# Mutating a minibinder against a phage tail terminator protein

An isoleucine sits on one strand of our target, with binder side chains huddled around it. The target is a phage tail terminator family protein from Anaerotignum, possibly just one domain of it, and the binder is a 92-residue miniprotein. Every structure and binding effect here comes from computation, not measurement.

Target sequence: MADIGTAVAGFTDILESEFDIPVIDKDIEEDFPRPAFIIQTENITHDRIGLYPHDNFDLEIYYFSPNRYSGYADLYGIMQRIQELLSVDRVTFPDGYMIPTEEQDYALDRKDMTLKVTVNVDMVHPYTEPEGELMEVLNDRIKGYEKEG

Starting binder: GKELIVRISPDASEKEREEVLKKAFELASEIFKDDKVKIVLVIFVDEDGRPYLFKKKVNNEDKVVDLLLKLYNEARKYIDFSKIKELVIKLR

Modelled complex:
Amino acid sequence: MADIGTAVAGFTDILESEFDIPVIDKDIEEDFPRPAFIIQTENITHDRIGLYPHDNFDLEIYYFSPNRYSGYADLYGIMQRIQELLSVDRVTFPDGYMIPTEEQDYALDRKDMTLKVTVNVDMVHPYTEPEGELMEVLNDRIKGYEKEG
Amino acid sequence: GKELIVRISPDASEKEREEVLKKAFELASEIFKDDKVKIVLVIFVDEDGRPYLFKKKVNNEDKVVDLLLKLYNEARKYIDFSKIKELVIKLR
Repeated sequence: MADIGTAVAGFTDILESEFDIPVIDKDIEEDFPRPAFIIQTENITHDRIGLYPHDNFDLEIYYFSPNRYSGYADLYGIMQRIQELLSVDRVTFPDGYMIPTEEQDYALDRKDMTLKVTVNVDMVHPYTEPEGELMEVLNDRIKGYEKEG
Repeated sequence: GKELIVRISPDASEKEREEVLKKAFELASEIFKDDKVKIVLVIFVDEDGRPYLFKKKVNNEDKVVDLLLKLYNEARKYIDFSKIKELVIKLR
């Protein structure tokens, strides 16, 4: 089943399939060769929708242009290609899981020649009723502490 | 937040399923009509318990029921509704 880490890995695969640009596992503040992508998540929350576990988070894709002096045309080019890549109603992963990507937020930093793409992601997961655990608690009322619920 | 949970009989015909969905969308719109809704979320759950989430942003002039119908029409491209046993509508 897809989780947040699996979703990040899936977007990594999508970027690596589309671009001849590495997706690296480094802190934004570290020094690294350009061009590069970095993917990270921010503002992760977890709750439920109905009985189904639900995660909401910002998926952030950073692109670092190799042209530090006049790379804004490069930033716009990469932005357009990412727009085309995510313009489908949703991204589908190999196991058939789908994440809606219809809205993207783009920020261009011309001082650092970076592009930031933000997609607010909602993921839901199957609910597995703790049938055995709940029934064992109720059936164990005779053996020890009984609990309404 | 407020949620509407709708369960669909496994024996429901395709016509009955569409009527249930339409009524659910109308009910959701009525229940939440006074709320300041920013996002419409719908989870469709198939008979294997697999959830599929769809969402749409609400603009100031949108009617929630119209957004839910648009969302349903989009979801039909990806989901076999003859196998959906449950949906959950959440407006936030």

That isoleucine is the target's I49. With the target's Y52 and V124, it offers a largely nonpolar surface to the binder's strands, flanked by charged target residues such as D47, D89, R90 and D122. Mutations always refer to the binder, and each variant is compared with the working design, the best one so far.

## G49R/Y78F/E86K

Q: Would G49R/Y78F/E86K bind more weakly than the starting design, or more strongly?

A: More weakly, the prediction says. On helix 2, F78 keeps the tyrosine's contacts with target D89, R90 and M98 but lacks the hydroxyl that bonded to D89. On strand 4, K86 trades a hydrogen bond to target Y52 for a salt bridge with target E129, while R49 only grazes the target. The binder shifts, and the lost hydrogen bonds may outweigh the new charge pairs. The starting design stays.

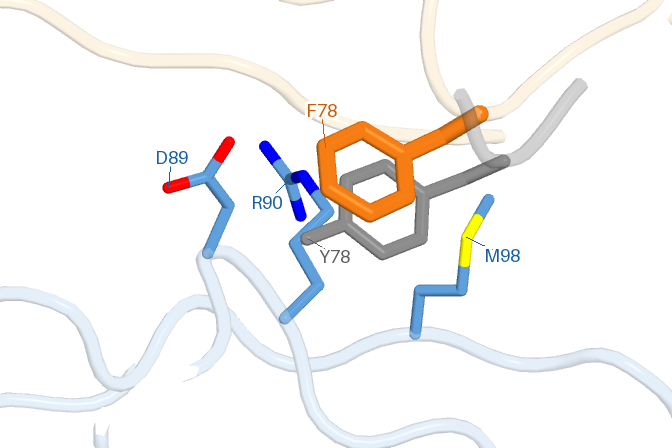
Y78F near target D89, R90 and M98, with the old binder laid onto the new pose (old side chain gray, new orange, target blue). The close-ups each come from a single predicted structure, whose polar contacts are dashed; a bond that most other predictions lack is treated as absent in the text.

## P51I/K55H/V88F

Q: Does P51I/K55H/V88F raise, lower or preserve binding?

A: It lowers predicted binding sharply, and the binder cannot be placed with confidence. On strand 3, P51 normally nestles against target Y52, V124, H125 and P126, and K55 pairs with target D122. Histidine is shorter and mostly uncharged, while phenylalanine may crowd the spot where V88 meets target I49. Any of these could be responsible.

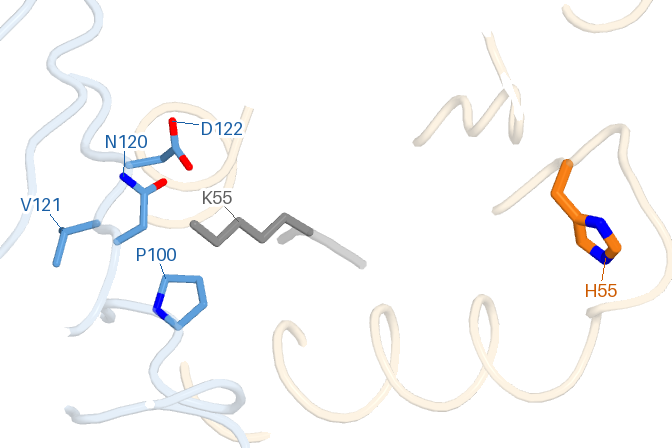
K55H laid onto the earlier pose, near target P100, N120 and D122.

## R50L/L53E/R92K

Q: What does R50L/L53E/R92K do to binding?

A: It greatly weakens predicted binding, leaving no trustworthy pose. L53, on strand 3, lies against target P100, D122 and V124, so a glutamate would put negative charge beside an aspartate and nonpolar side chains. That is a plausible culprit, though the variant also replaces R50, which bonds to the backbone of target D95, and R92, which pairs with target D122.

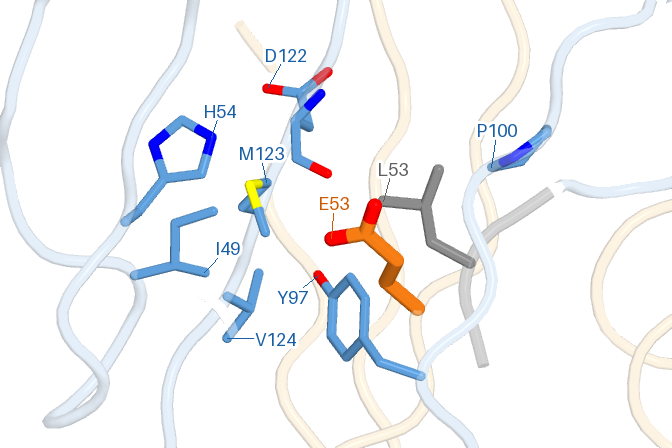
L53E among target I49, P100, D122 and V124.

## V6Q/D35E/Y52M

Q: Would V6Q/D35E/Y52M compromise the binder's hold?

A: Unlikely; the hold is predicted to tighten. M52, on strand 3, rests against target M98 as the tyrosine did. Q6, on strand 1, now brushes target K147, and loop residue 35 stays clear of the target. Salt bridges appear from binder R7 to target E129 and from binder R92 to target D47, while some packing is lost. No single mutation clearly explains the gain, and all three enter the working design.

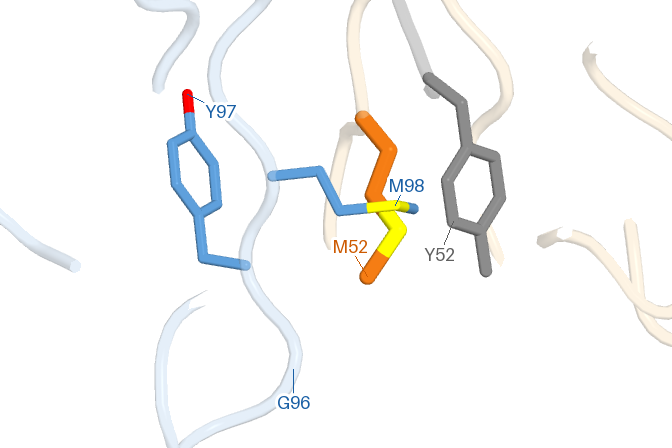
Y52M beside target G96, Y97 and M98.

## L53N/K56R/E74K

Q: Is L53N/K56R/E74K worth making?

A: Probably not; binding is predicted to fall. R56 bridges to both E102 and E103 of the target. On helix 2, K74 removes a like-charge pairing with target D89 and swaps a salt bridge with target R90 for one with E102. N53 adds backbone hydrogen bonds but loses touch with target P100. As with L53E, a polar group may sit poorly beside target V124.

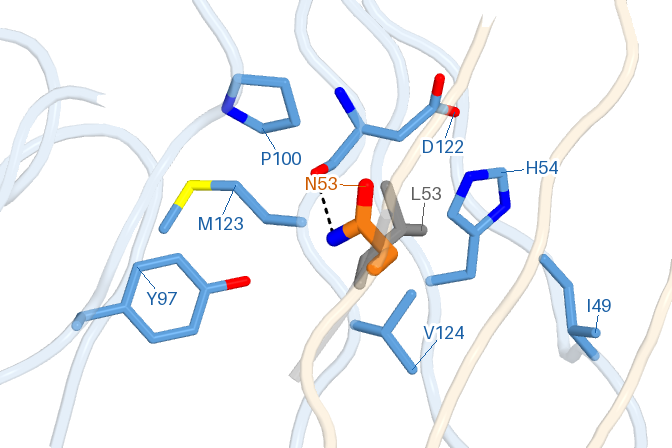
L53N near target P100, D122 and V124.

## E3I/G49V/P51Y

Q: Is binding lost with E3I/G49V/P51Y?

A: Yes, predicted binding declines steeply, and no reliable pose emerges. Isoleucine cannot reproduce the side-chain hydrogen bond from E3 to the backbone of target G50. Valine and tyrosine add bulk where binder G49 and P51 approach target P126. Both P51 replacements have now fared badly, hinting that the compact ring fits here, though neither comes alone.

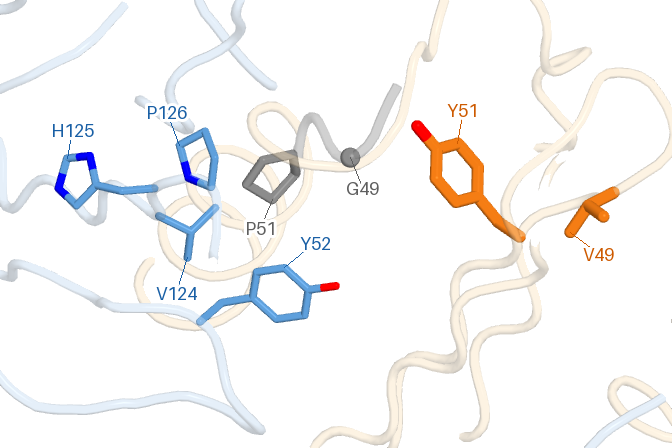
P51Y and G49V laid onto the earlier pose, near target Y52, V124, H125 and P126.

## I43V/R50E/K57R

Q: Would I43V/R50E/K57R bind more weakly than the working design, or more strongly?

A: More strongly, by prediction. Locally, little changes: V43 on strand 2 still meets target I49 and V124, residue 50 stays marginal, and R57 keeps the salt bridge with target E103. The news is along strand 1, where binder I5 and R7 now lie against target E146 and E148, and neighbouring S9 bonds backbone to backbone with target G149. This pairing with the target's C-terminal stretch may explain the gain, though its link to the mutations is unclear. All three are carried forward.

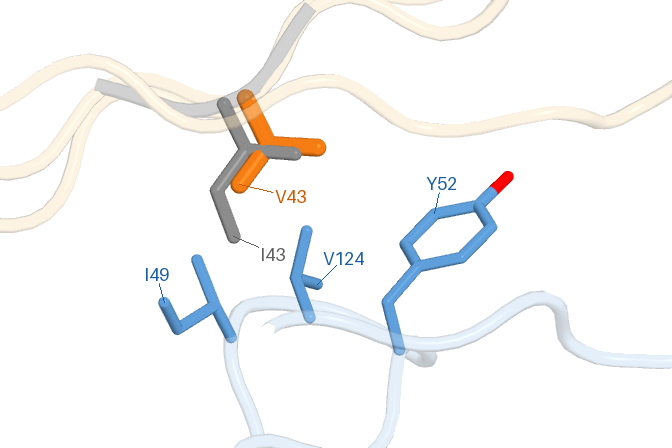
I43V beside target I49, Y52 and V124.

## L41Y/R57K/E74N

Q: Does L41Y/R57K/E74N raise, lower or preserve binding?

A: It roughly preserves predicted binding. On strand 2, Y41 keeps the leucine's contact with target I49, reaches target H54 and hydrogen-bonds to target D122. K57 still pairs with target E103, and N74 removes the charge beside target D89. Binder I5 and R7 lose some C-terminal contacts, perhaps cancelling those gains. The working design is unchanged.

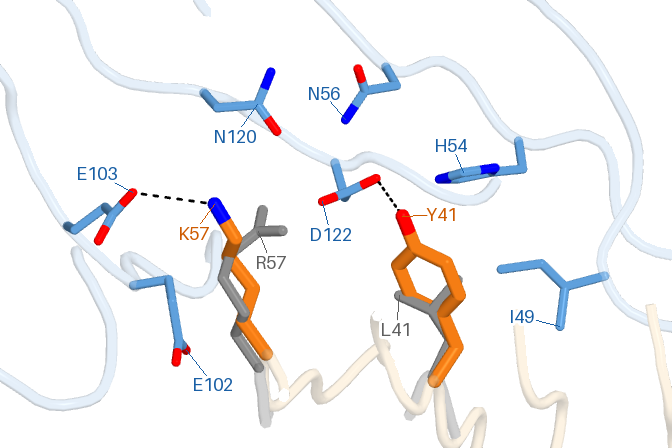
L41Y and R57K with target I49, H54, E102, E103 and D122.

## Q6V/I31L/E50R

Q: What does Q6V/I31L/E50R do to binding?

A: It weakens binding in the model. In the working design, Q6 lies along target K147 and bonds to its backbone, while I31 on helix 1 touches target Y145. Neither replacement keeps those contacts, and R50 finds no partner. Backbone bonds from binder E3 and I5 also disappear, suggesting that the C-terminal stretch comes loose.

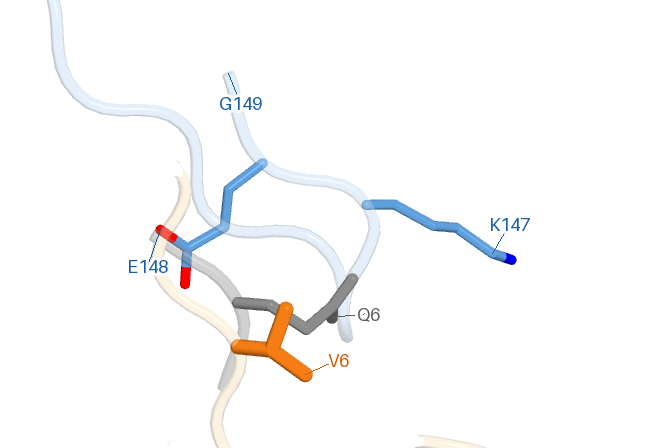
Q6V beside target K147, E148 and G149.

## I31L/K36P/R57K

Q: Would I31L/K36P/R57K compromise the binder's hold?

A: Unlikely; the predicted hold stays about the same. L31 again loses target Y145, K57 touches target E103 without a salt bridge, and P36 sits in a loop away from the interface. Those lost contacts appear dispensable, which shifts suspicion for the previous decline toward Q6V or E50R. The mutations are not kept.

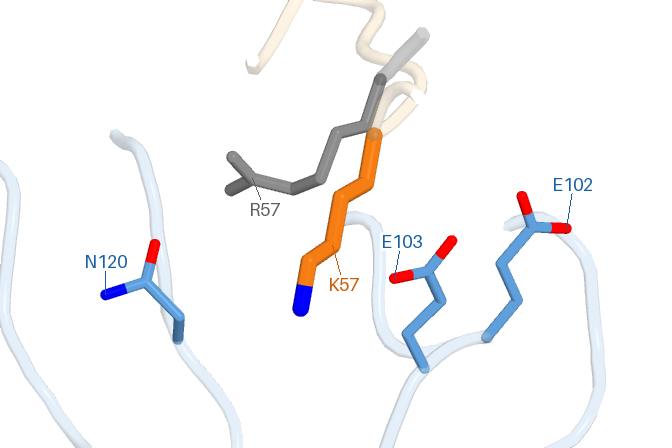
R57K near target E102, E103 and N120.

## I5F/E86H/R92K

Q: Is I5F/E86H/R92K worth making?

A: Not for binding; no real change is expected. H86 preserves the hydrogen bond to target Y52, and K92 preserves the salt bridge with target D47. The binder repositions, with F5 settling against target L51 and giving up backbone bonds to target Y145 and K147. The new nonpolar contact may compensate, so losing strand pairing is not always costly. The working design stands.

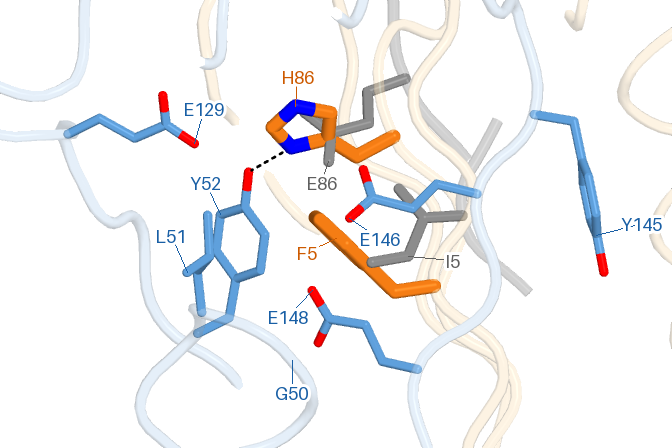
I5F and E86H near target L51, Y52, Y145 and E146.

## L27R/I31V/R57W

Q: Is binding lost with L27R/I31V/R57W?

A: Yes, a large loss is predicted, with no dependable placement of the binder. Tryptophan replaces the positive charge facing target E103 with a bulky ring. On helix 1, L27 only skims target K147, but arginine could repel that lysine or disturb the binder's fold. V31 trims the side chain touching target Y145. The effects cannot be separated.

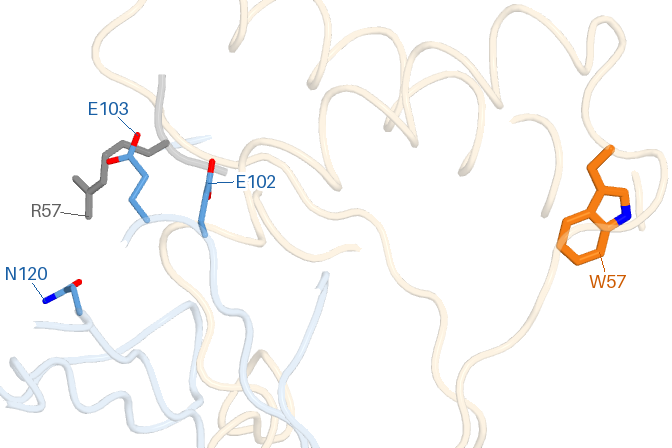
R57W laid onto the earlier pose, near target E102, E103 and N120.

## Q6V/V43I/E50R

Q: Would Q6V/V43I/E50R bind more weakly than the working design, or more strongly?

A: More weakly, according to the model. I43 touches target I49 and V124 just as valine does, but V6 loses target K147, R50 makes no lasting contact, and the binder moves. Both variants containing Q6V/E50R shed the same C-terminal contacts from binder E3 and I5. Q6's direct hydrogen bond makes it the likelier contributor, although E50 is not ruled out.

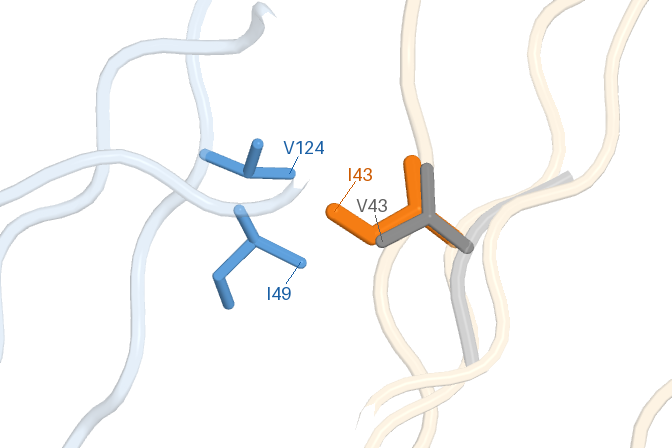
V43I against target I49 and V124.

## K77E/K90V/R92Q

Q: Does K77E/K90V/R92Q raise, lower or preserve binding?

A: It lowers predicted binding. On helix 2, E77 turns a salt bridge with target D89 into a meeting of like charges. On strand 4, V90 loses the lysine's bond to the backbone of target R48 and hardly reaches target I49, while Q92 drops the salt bridge with target D47. This acidic surface seems to suit long, positive side chains.

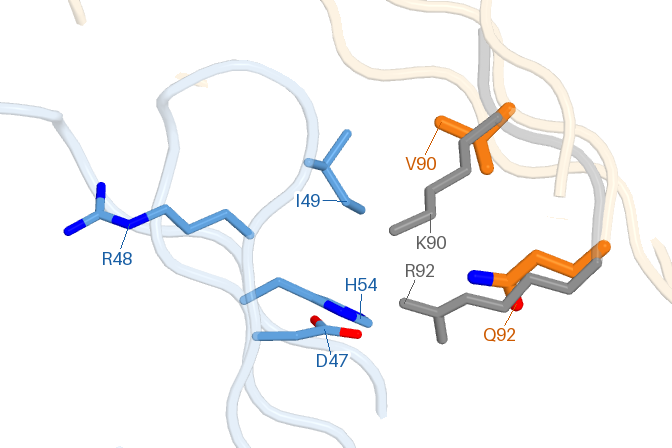
K90V and R92Q near target D47, R48 and I49.

## V20I/K56R/Y78M

Q: What does V20I/K56R/Y78M do to binding?

A: It is expected to weaken binding. Residue 20, on helix 1, stays off the interface, and residue 56 merely swaps a glancing contact with target E102 for one with D89. M78 keeps target R90 but loses D89 and M98, and binder F54 also slips off R90. Tyrosine's broad, hydroxyl-tipped ring may suit this mixed patch better than either methionine or phenylalanine.

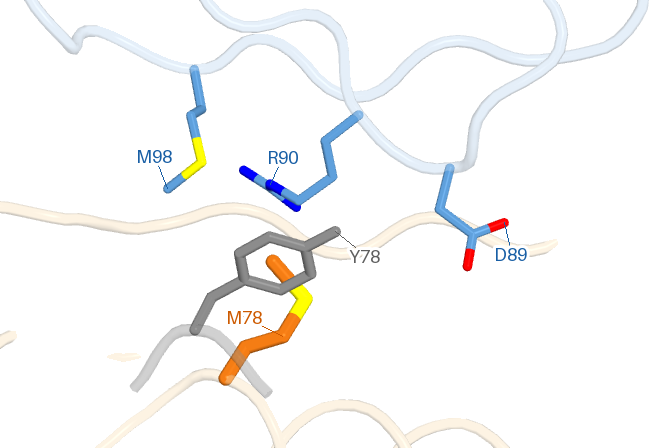
Y78M near target D89, R90 and M98.

## I31M/F54T/E74T

Q: Would I31M/F54T/E74T compromise the binder's hold?

A: Yes, severely, the prediction says. M31 keeps its contact with target Y145, and T74 removes the like charge beside target D89. On strand 3, however, T54 no longer reaches target R90, and some strand 1 contacts fade. An aromatic ring makes a good partner for arginine, so losing F54 is a reasonable suspect.

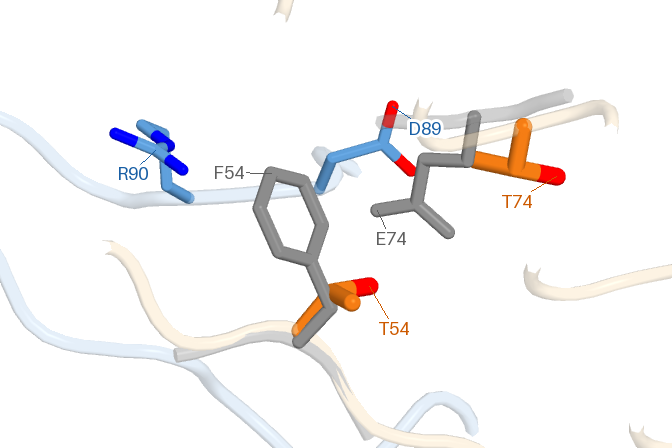
E74T and F54T near target D89 and R90.

## I5T/R7E/F54Q

Q: Is I5T/R7E/F54Q worth making?

A: Probably not; predicted binding falls a long way. T5 and E7 lose their backbone pairing with the target's C-terminal stretch, and the charge reversal removes the salt bridge with target E129. Q54 hydrogen-bonds to target R90 in place of the ring's packing. Both variants lacking F54 do very poorly, although here the strand 1 losses could matter just as much.

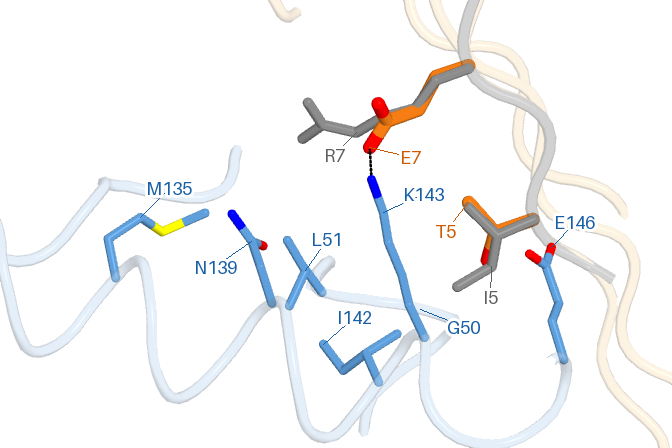
R7E and I5T, with target G50, L51, K143 and E146 among the residues shown.

## What this target wants

The best design carries V6Q/D35E/Y52M and I43V/R50E/K57R. It is predicted to bind far better than the starting design, with a confidently modelled interface.

Final binder: GKELIQRISPDASEKEREEVLKKAFELASEIFKDEKVKIVLVVFVDEDGEPMLFKKRVNNEDKVVDLLLKLYNEARKYIDFSKIKELVIKLR

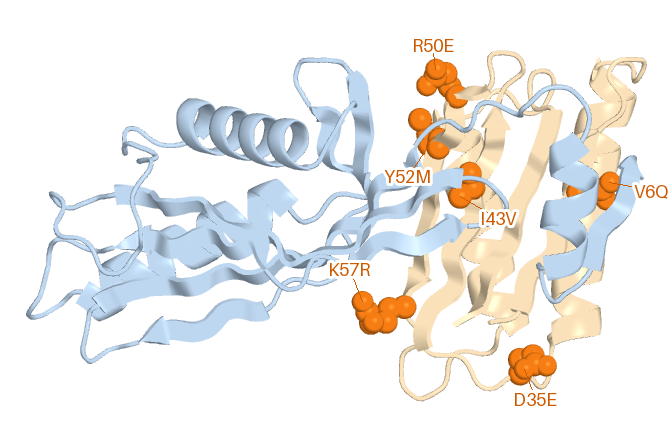
The final complex, target pale blue and binder pale orange, with side chains that differ from the start as orange spheres.

Because mutations come in groups, individual preferences are inferences. At the centre, the predictions favor compact, nonpolar binder residues, V43, P51, L53 and V88, over the target's I49, Y52 and V124 surface. Beside it, they favor the aromatic binder residues F54 and Y78 against target R90.

Around the rim, they favor positive binder side chains facing target acids: R7 to E129, K55 to D122, R57 to E103, K77 to D89 and R92 to D47, with lysine apparently acceptable at 57 and 92. They also favor pairing the binder's first strand with target Y145 to G149, supported by Q6 and E50 together.

The changes to avoid, by these predictions, are added bulk at binder position 51, polar groups at 53, loss of the ring at 54 or the tyrosine at 78, and removal or reversal of the rim's positive charges.